The starting design is a 75-residue minibinder with two helices and a strand, set against a DNA-binding protein from Flavobacteriaceae (the target sequence may be just one domain). The structures and binding effects described here are computed, not measured.

Target sequence: MNSIKNLERLQLLHFLIKMEQTGSPMELADKLRVGERTAYLLLEQLKDYKAKIAYDRSRKTYFYKNDFELEVSISVAVSNGGQITHLFDGSYFVKG

Starting binder: DEQLEILKEIIEMLKLQMKIMQFMMPENSPEYKERMAKIMRDMDQLEELMENGPDGELLVEVTVTVAKPVEKKEQ

The two are predicted to dock like this:
Amino acid sequence: MNSIKNLERLQLLHFLIKMEQTGSPMELADKLRVGERTAYLLLEQLKDYKAKIAYDRSRKTYFYKNDFELEVSISVAVSNGGQITHLFDGSYFVKG
Amino acid sequence: DEQLEILKEIIEMLKLQMKIMQFMMPENSPEYKERMAKIMRDMDQLEELMENGPDGELLVEVTVTVAKPVEKKEQ
């Protein structure tokens, strides 16, 4: 189960890859505000989600080899005495 | 408070989504306007919850839909 911060990082990573503006692995880690190991793990998470990602050494950027969309759903509710009040339930994703 | 920190993190995620939409979508499109309005309503609800405190126990469920392509045939 991913934390909300991890989902925020995946969302940003997905955006940077779609724009082909990740930079080198070190620059990407800096943009995501994580260490290089975590940046590689996030890339592996996207690949586990069937993203096809390659790295262009000349341009210093990761890029998608085909279209890929990531969808994140968040539901927030309050439980009071067994009564559940849903505040919102939405899907958020990066779209090309 | 742990509940307030969770709400803050959700708001930060929604703000990131807004920035991404500004780079990715035409601001005059109906889709942009609809999505922006939804995000703003969600943020307003979260901000009120932070100011007033939850009236009960906060329940947050987060789901990542695994590699599900959104059908987009514009090519």

The binder's first helix lies across a target helix and strand, with Ile10 and Met13 against target Ile74, and Ile20, Phe23 and Met24 around target Phe15. Its second helix meets target Leu87, Phe88 and Tyr92. Its strand pairs through backbone hydrogen bonds with the target strand from Glu71 to Ser79.

Each variant makes substitutions in the incumbent, the best binder so far.

## Positions 24 and 70

What happens with Met24 to Leu and Val70 to His? Predicted binding is about the same, and the starting design stays. At the end of the first helix, leucine keeps methionine's contacts with target Phe15 and Met19 and adds Val94, apparently trading one hydrophobic side chain for another without benefit. Position 70, in the binder's tail, has no lasting target contact either way.

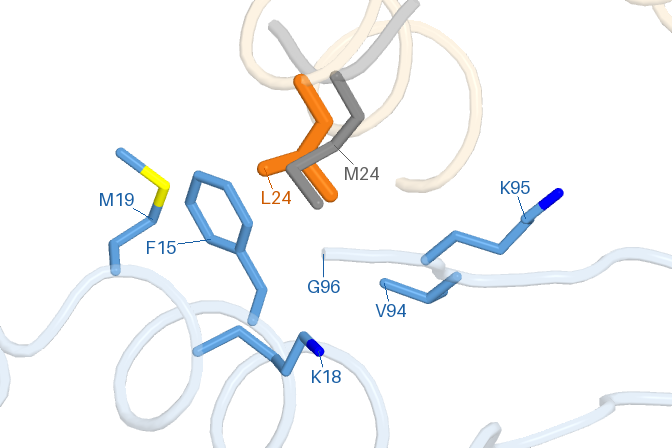
Met24 to Leu, with the old side chain gray, the new one orange, and target residues including Phe15, Met19 and Val94 blue. Each close-up shows one of several predicted models, with close polar atoms joined by dashes; the text counts only contacts that most of the models share.

## Across both helices

How does the binder take Ile10 to Phe, Leu14 to Phe, Lys38 to Met and Gln45 to Tyr? The variant ranks lower and is dropped. In the incumbent, Ile10 rests on target Ile74 and Leu14 on target Tyr92, while the other two positions only graze the target. Larger rings may crowd the interface, but the variant cannot be placed reliably, so there are no new contacts to confirm this.

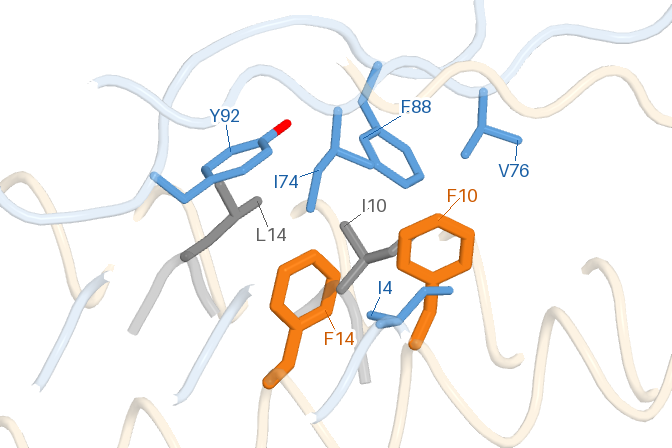
Ile10 to Phe and Leu14 to Phe, with target Ile4, Ile74 and Tyr92.

## Position 13

What does Met13 to Phe do alone? Predicted binding is far stronger, and this variant becomes the incumbent. From the middle of the first helix, methionine touches target Val72 and Ile74. Phenylalanine keeps both and also reaches target Leu7, Glu8, Gln11 and Tyr92. The broad, rigid ring probably fills a space between the target's helix and strands that the slimmer methionine leaves partly empty.

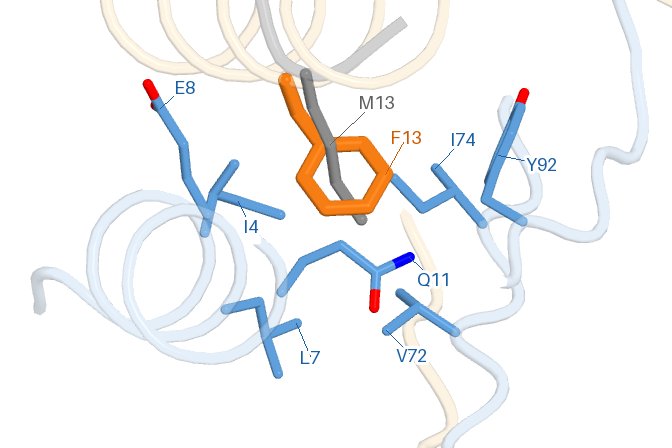
Met13 to Phe among target Leu7, Glu8, Gln11, Val72, Ile74 and Tyr92.

## Positions 12, 13, 24 and 58

What follows from Glu12 to Asn, Phe13 to Tyr, Met24 to Glu and Leu58 to Ile? The predicted effect is strongly negative, so none is kept. Tyr13 retains most of the ring's contacts and hydrogen bonds to target Gln11, though burying its hydroxyl may be costly. Glu24 gives up methionine's packing against target Phe15, Met19 and Val94. Either could be responsible, whereas binder positions 12 and 58 make only glancing contact before and after.

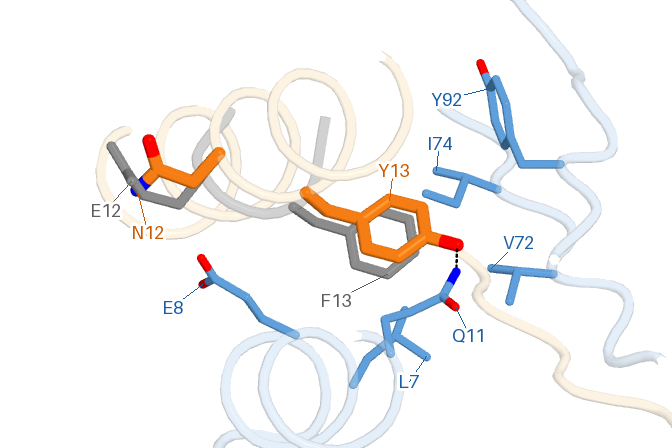
Phe13 to Tyr and Glu12 to Asn, with target Glu8, Gln11 and Tyr92.

## The loops flanking the strand

Do Asp55 to Asn and Pro69 to Lys make a difference? The pair is disfavored by the calculation, and the incumbent stands. Binder position 55 keeps its backbone hydrogen bond to target Asn80, while position 69 shifts from target Asn66 to Asp67. Lysine beside an aspartate looks reasonable, so the contacts do not explain the loss.

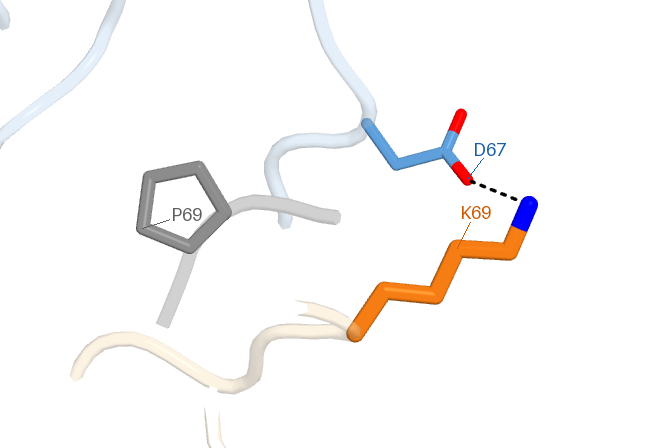
Pro69 to Lys near target Asp67, with the old binder laid onto the new pose.

## Positions 17, 45, 61 and 74

Where do Gln17 to Arg, Gln45 to Ser, Glu61 to Tyr and Glu74 to Asp leave the design? Predicted affinity is much lower, and the set is discarded. Arg17 still hydrogen bonds to target Gln11 but swaps a bond to the backbone of target Phe93 for one to Val72. Nearby, binder Phe13 loses target Tyr92, suggesting that the long, charged arginine disturbs the core.

Ser45 also loses glutamine's hydrogen bond to the backbone of target Leu87, so the blame may be shared. Tyr61 preserves the strand pairing, and binder position 74 stays clear of the target.

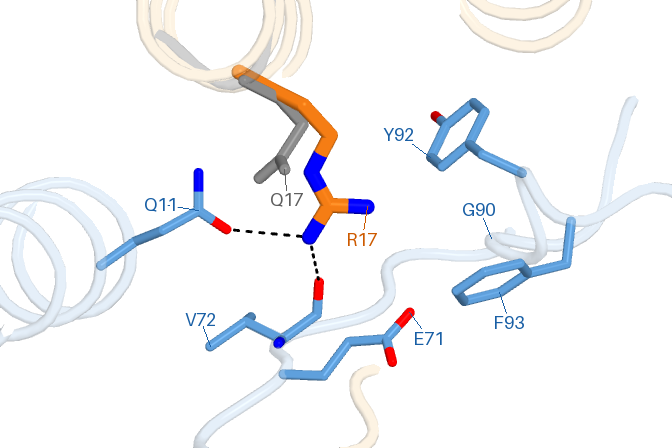
Gln17 to Arg, with target Gln11, Val72, Tyr92 and Phe93.

## Two leucines

What about Leu16 to Val with Leu59 to Ile? The ranking is essentially unchanged, so both leucines stay. In the first helix, the shorter Val16 keeps target Glu8 but no longer reaches Gln11 or Leu12. On the strand, Ile59 meets target Ala77 and Ser79 just as leucine does. Both sites appear to tolerate a modest change of shape.

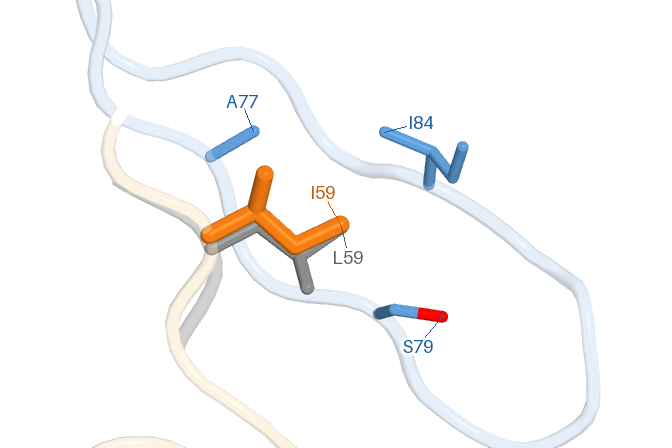
Leu59 to Ile beside target Ala77, Ser79 and Ile84.

## Along the strand and tail

How do Glu57 to Tyr, Leu59 to Met, Glu61 to Asp and Lys73 to Gln fare? Predicted binding is weaker, and nothing carries forward. The three strand positions keep their backbone bonds to target Ser79, Ala77 and Ser75, and binder position 73 remains free. The contacts offer no clear cause, although aspartate is generally a poor strand former.

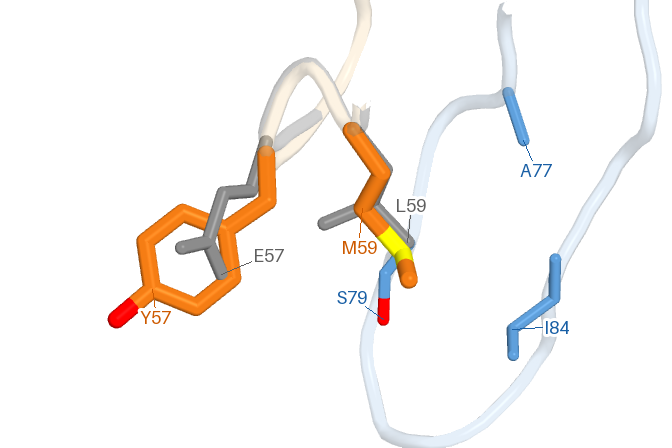
Leu59 to Met and Glu57 to Tyr, with target Ala77, Ser79 and Ile84.

## Position 66

What is the effect of Val66 to Glu? It ranks lower, so valine stays. At the far end of the binder's strand, valine lies against target Tyr49 and Phe68, whereas glutamate holds only Phe68. This aromatic patch seems to suit a compact hydrophobic side chain better than a charge that prefers water.

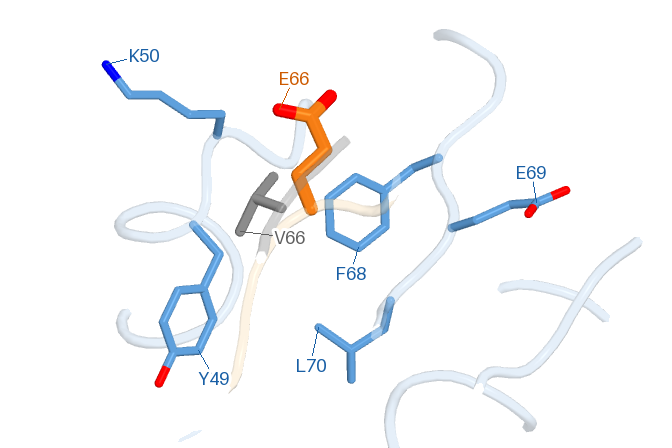
Val66 to Glu, with target Tyr49, Phe68 and Leu70.

## Position 9

And the opposite exchange, Glu9 to Val? The calculation strongly disfavors it, and glutamate remains. Both side chains touch target Ile4 from the first helix. Elsewhere, binder Glu12 now sits close to the like-charged target Glu8, and binder Met24 loses target Met19. Valine is a poor helix former and may shift the helix, but these small contact changes do not fully explain so large a drop.

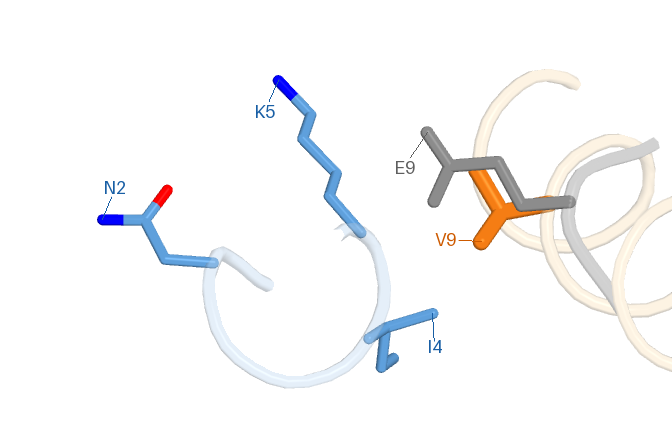
Glu9 to Val near target Asn2, Ile4 and Lys5.

## Positions 12, 17, 63 and 74

What comes of Glu12 to Ser, Gln17 to Met, Thr63 to Glu and Glu74 to Asn? Predicted affinity is higher, and all four join Phe13 in the new incumbent. Ser12 hydrogen bonds to target Glu8, replacing an acid that could repel it. Met17 gives up glutamine's hydrogen bonds and nestles against target Gln11, Tyr92 and Phe93, a largely aromatic setting that plausibly suits it.

Glu63 keeps the backbone pairing with target Ser73, and Asn74 has no settled partner. The helix substitutions look the likelier contributors, but neither is tested alone.

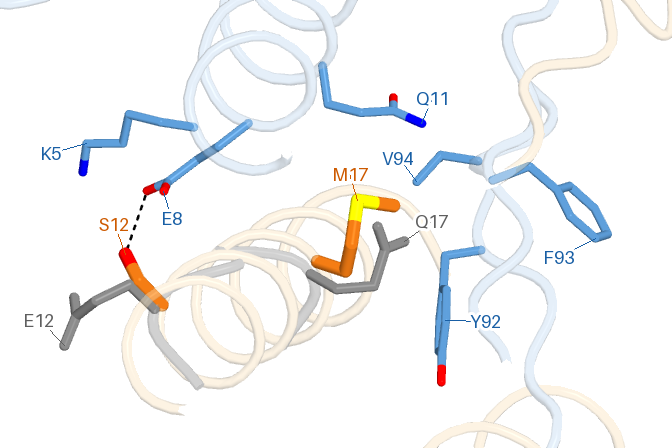
Gln17 to Met and Glu12 to Ser, with target Glu8, Gln11, Tyr92 and Phe93.

## The second helix and the strand

How does the design respond to Arg35 to Glu, Glu57 to Ala, Leu58 to Met and Val60 to Ile? It ranks far lower, leaving the incumbent in place. Arg35 leans on target Phe93 and hydrogen bonds to its backbone. Glutamate, shorter and unable to donate such a bond, loses touch with the target.

On the strand, Ala57 keeps its pairing, Met58 stays peripheral and Ile60 settles against target Val76. Losing the arginine is a plausible cause, though binder Lys38 and Asp55 also lose hydrogen bonds, to target Asp89 and Asn80.

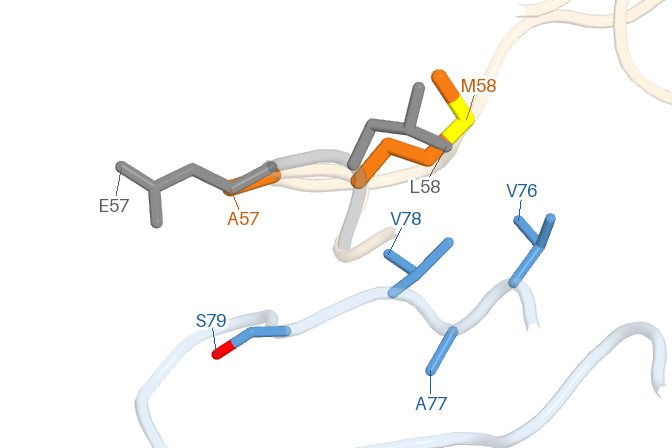
Glu57 to Ala and Leu58 to Met, along target Val76 through Ser79.

## Positions 54, 56, 60 and 64

What do the larger side chains of Pro54 to Ile, Gly56 to Met, Val60 to Met and Val64 to Trp bring? The predicted effect is negative, and they are left behind. Trp64 adds target Leu10, Leu70 and Val72 to valine's contacts, Met56 lies along target Val78 to Asn80, and Met60 only skims the surface.

However, Ile54 loses proline's contact with target Val78, and binder Asp55 loses its hydrogen bonds to target Asn80. Proline and glycine often set a loop's shape, so replacing them may cost more than the added packing returns.

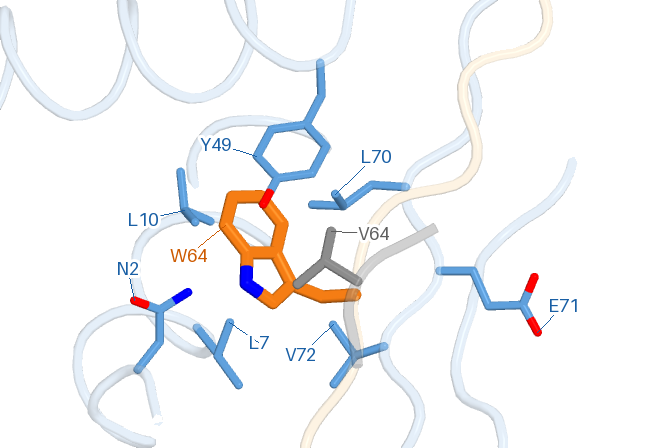
Val64 to Trp among target Leu7, Leu10, Tyr49, Leu70 and Val72.

## Positions 24 and 42

What happens with Met24 to Gln and Asp42 to His? The predicted effect is positive, and both enter the incumbent. Gln24 stays against target Phe15 and exchanges contact with Val94 for a hydrogen bond to the backbone of target Lys95. That lysine also gains packing from binder Met25 and a salt bridge with binder Glu31.

In the second helix, His42 touches target Phe88 and hydrogen bonds to Tyr92, as aspartate does. The network around target Lys95 may explain the gain, but the two substitutions cannot be separated.

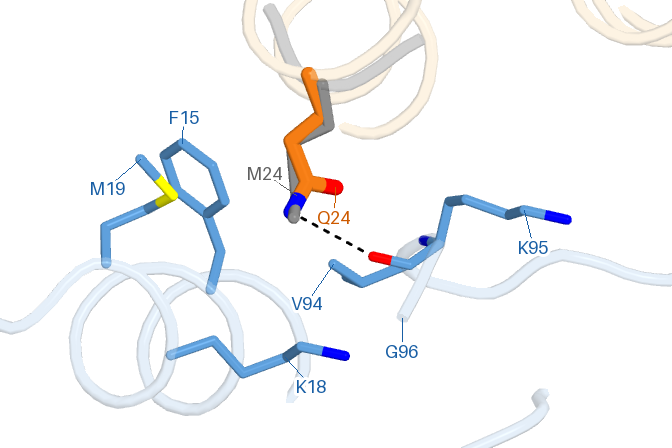
Met24 to Gln, with target Phe15, Val94 and Lys95.

## Positions 45 and 65

Do Gln45 to Lys and Thr65 to Gly change anything? Predicted affinity holds about level, and the incumbent is retained. Like glutamine, Lys45 rests on target Phe88 and hydrogen bonds to the backbone of Leu87. Gly65 keeps the strand's bond to target Glu71, which needs no side chain.

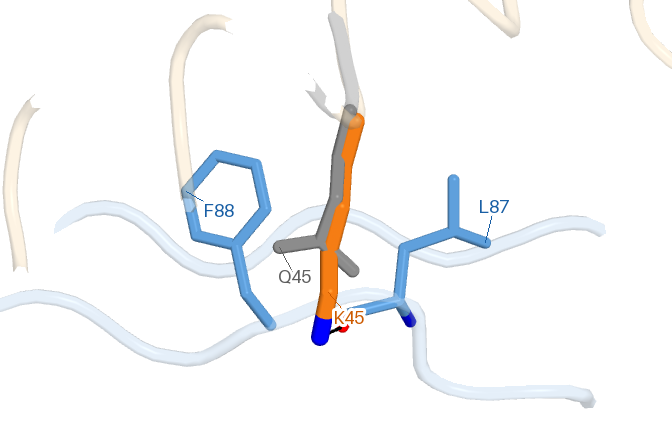
Gln45 to Lys beside target Leu87 and Phe88.

## Positions 10 and 57

What results from Ile10 to Glu with Glu57 to Asp? Predicted binding is far weaker, and both are rejected. In the incumbent, Ile10 sits against target Ile4 and Ile74, and Glu57 pairs with target Ser79 through the backbone. A charge between hydrophobic residues is the likelier problem, but no dependable bound arrangement emerges to check that inference.

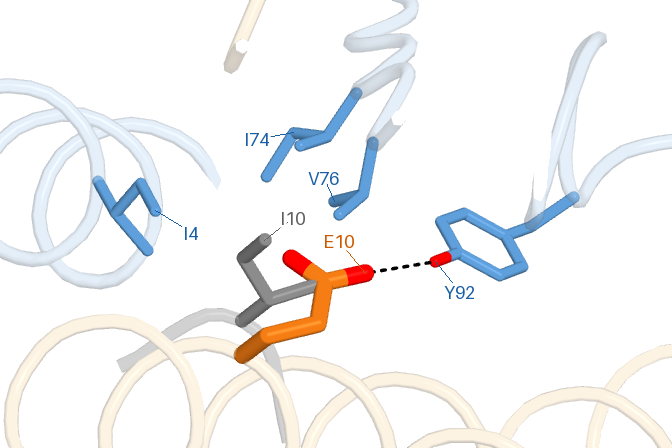
Ile10 to Glu, with target Ile4, Ile74, Val76 and Tyr92.

## The resulting design

The best design carries Glu12 to Ser, Met13 to Phe, Gln17 to Met, Met24 to Gln, Asp42 to His, Thr63 to Glu and Glu74 to Asn. It ranks far higher than the start, and its interface is predicted with confidence.

Final binder: DEQLEILKEIISFLKLMMKIMQFQMPENSPEYKERMAKIMRHMDQLEELMENGPDGELLVEVEVTVAKPVEKKNQ

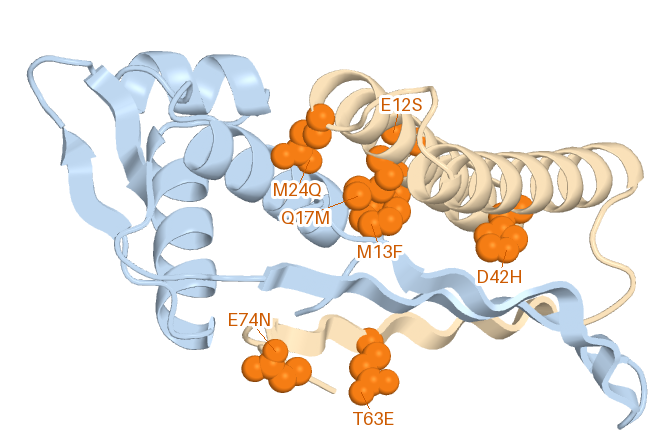
The whole final complex, with the target pale blue, the binder pale orange and side chains that differ from the start as orange spheres.

## What this target wants

The predictions favor a hydrophobic face on the binder's first helix, centered on phenylalanine at 13, the only gain traced to a single substitution. Ile10, Leu14 and Met17 flank it against target Ile4, Ile74 and Tyr92. Around that core, the favored combinations use polar side chains: binder Ser12 for target Glu8, Gln24 and Glu31 for target Lys95, Arg35 for target Phe93, and His42 for target Tyr92. They also keep the strand paired from binder position 57 to 65, with a small hydrophobic residue at 66.

The calculation disfavors valine at binder position 9 and glutamate at 66, each on its own. Evidence from combined substitutions, which is less certain, argues against a ring or charge at 10, tyrosine at 13, arginine at 17, glutamate at 24 or 35, and replacing the loop's Pro54 and Gly56.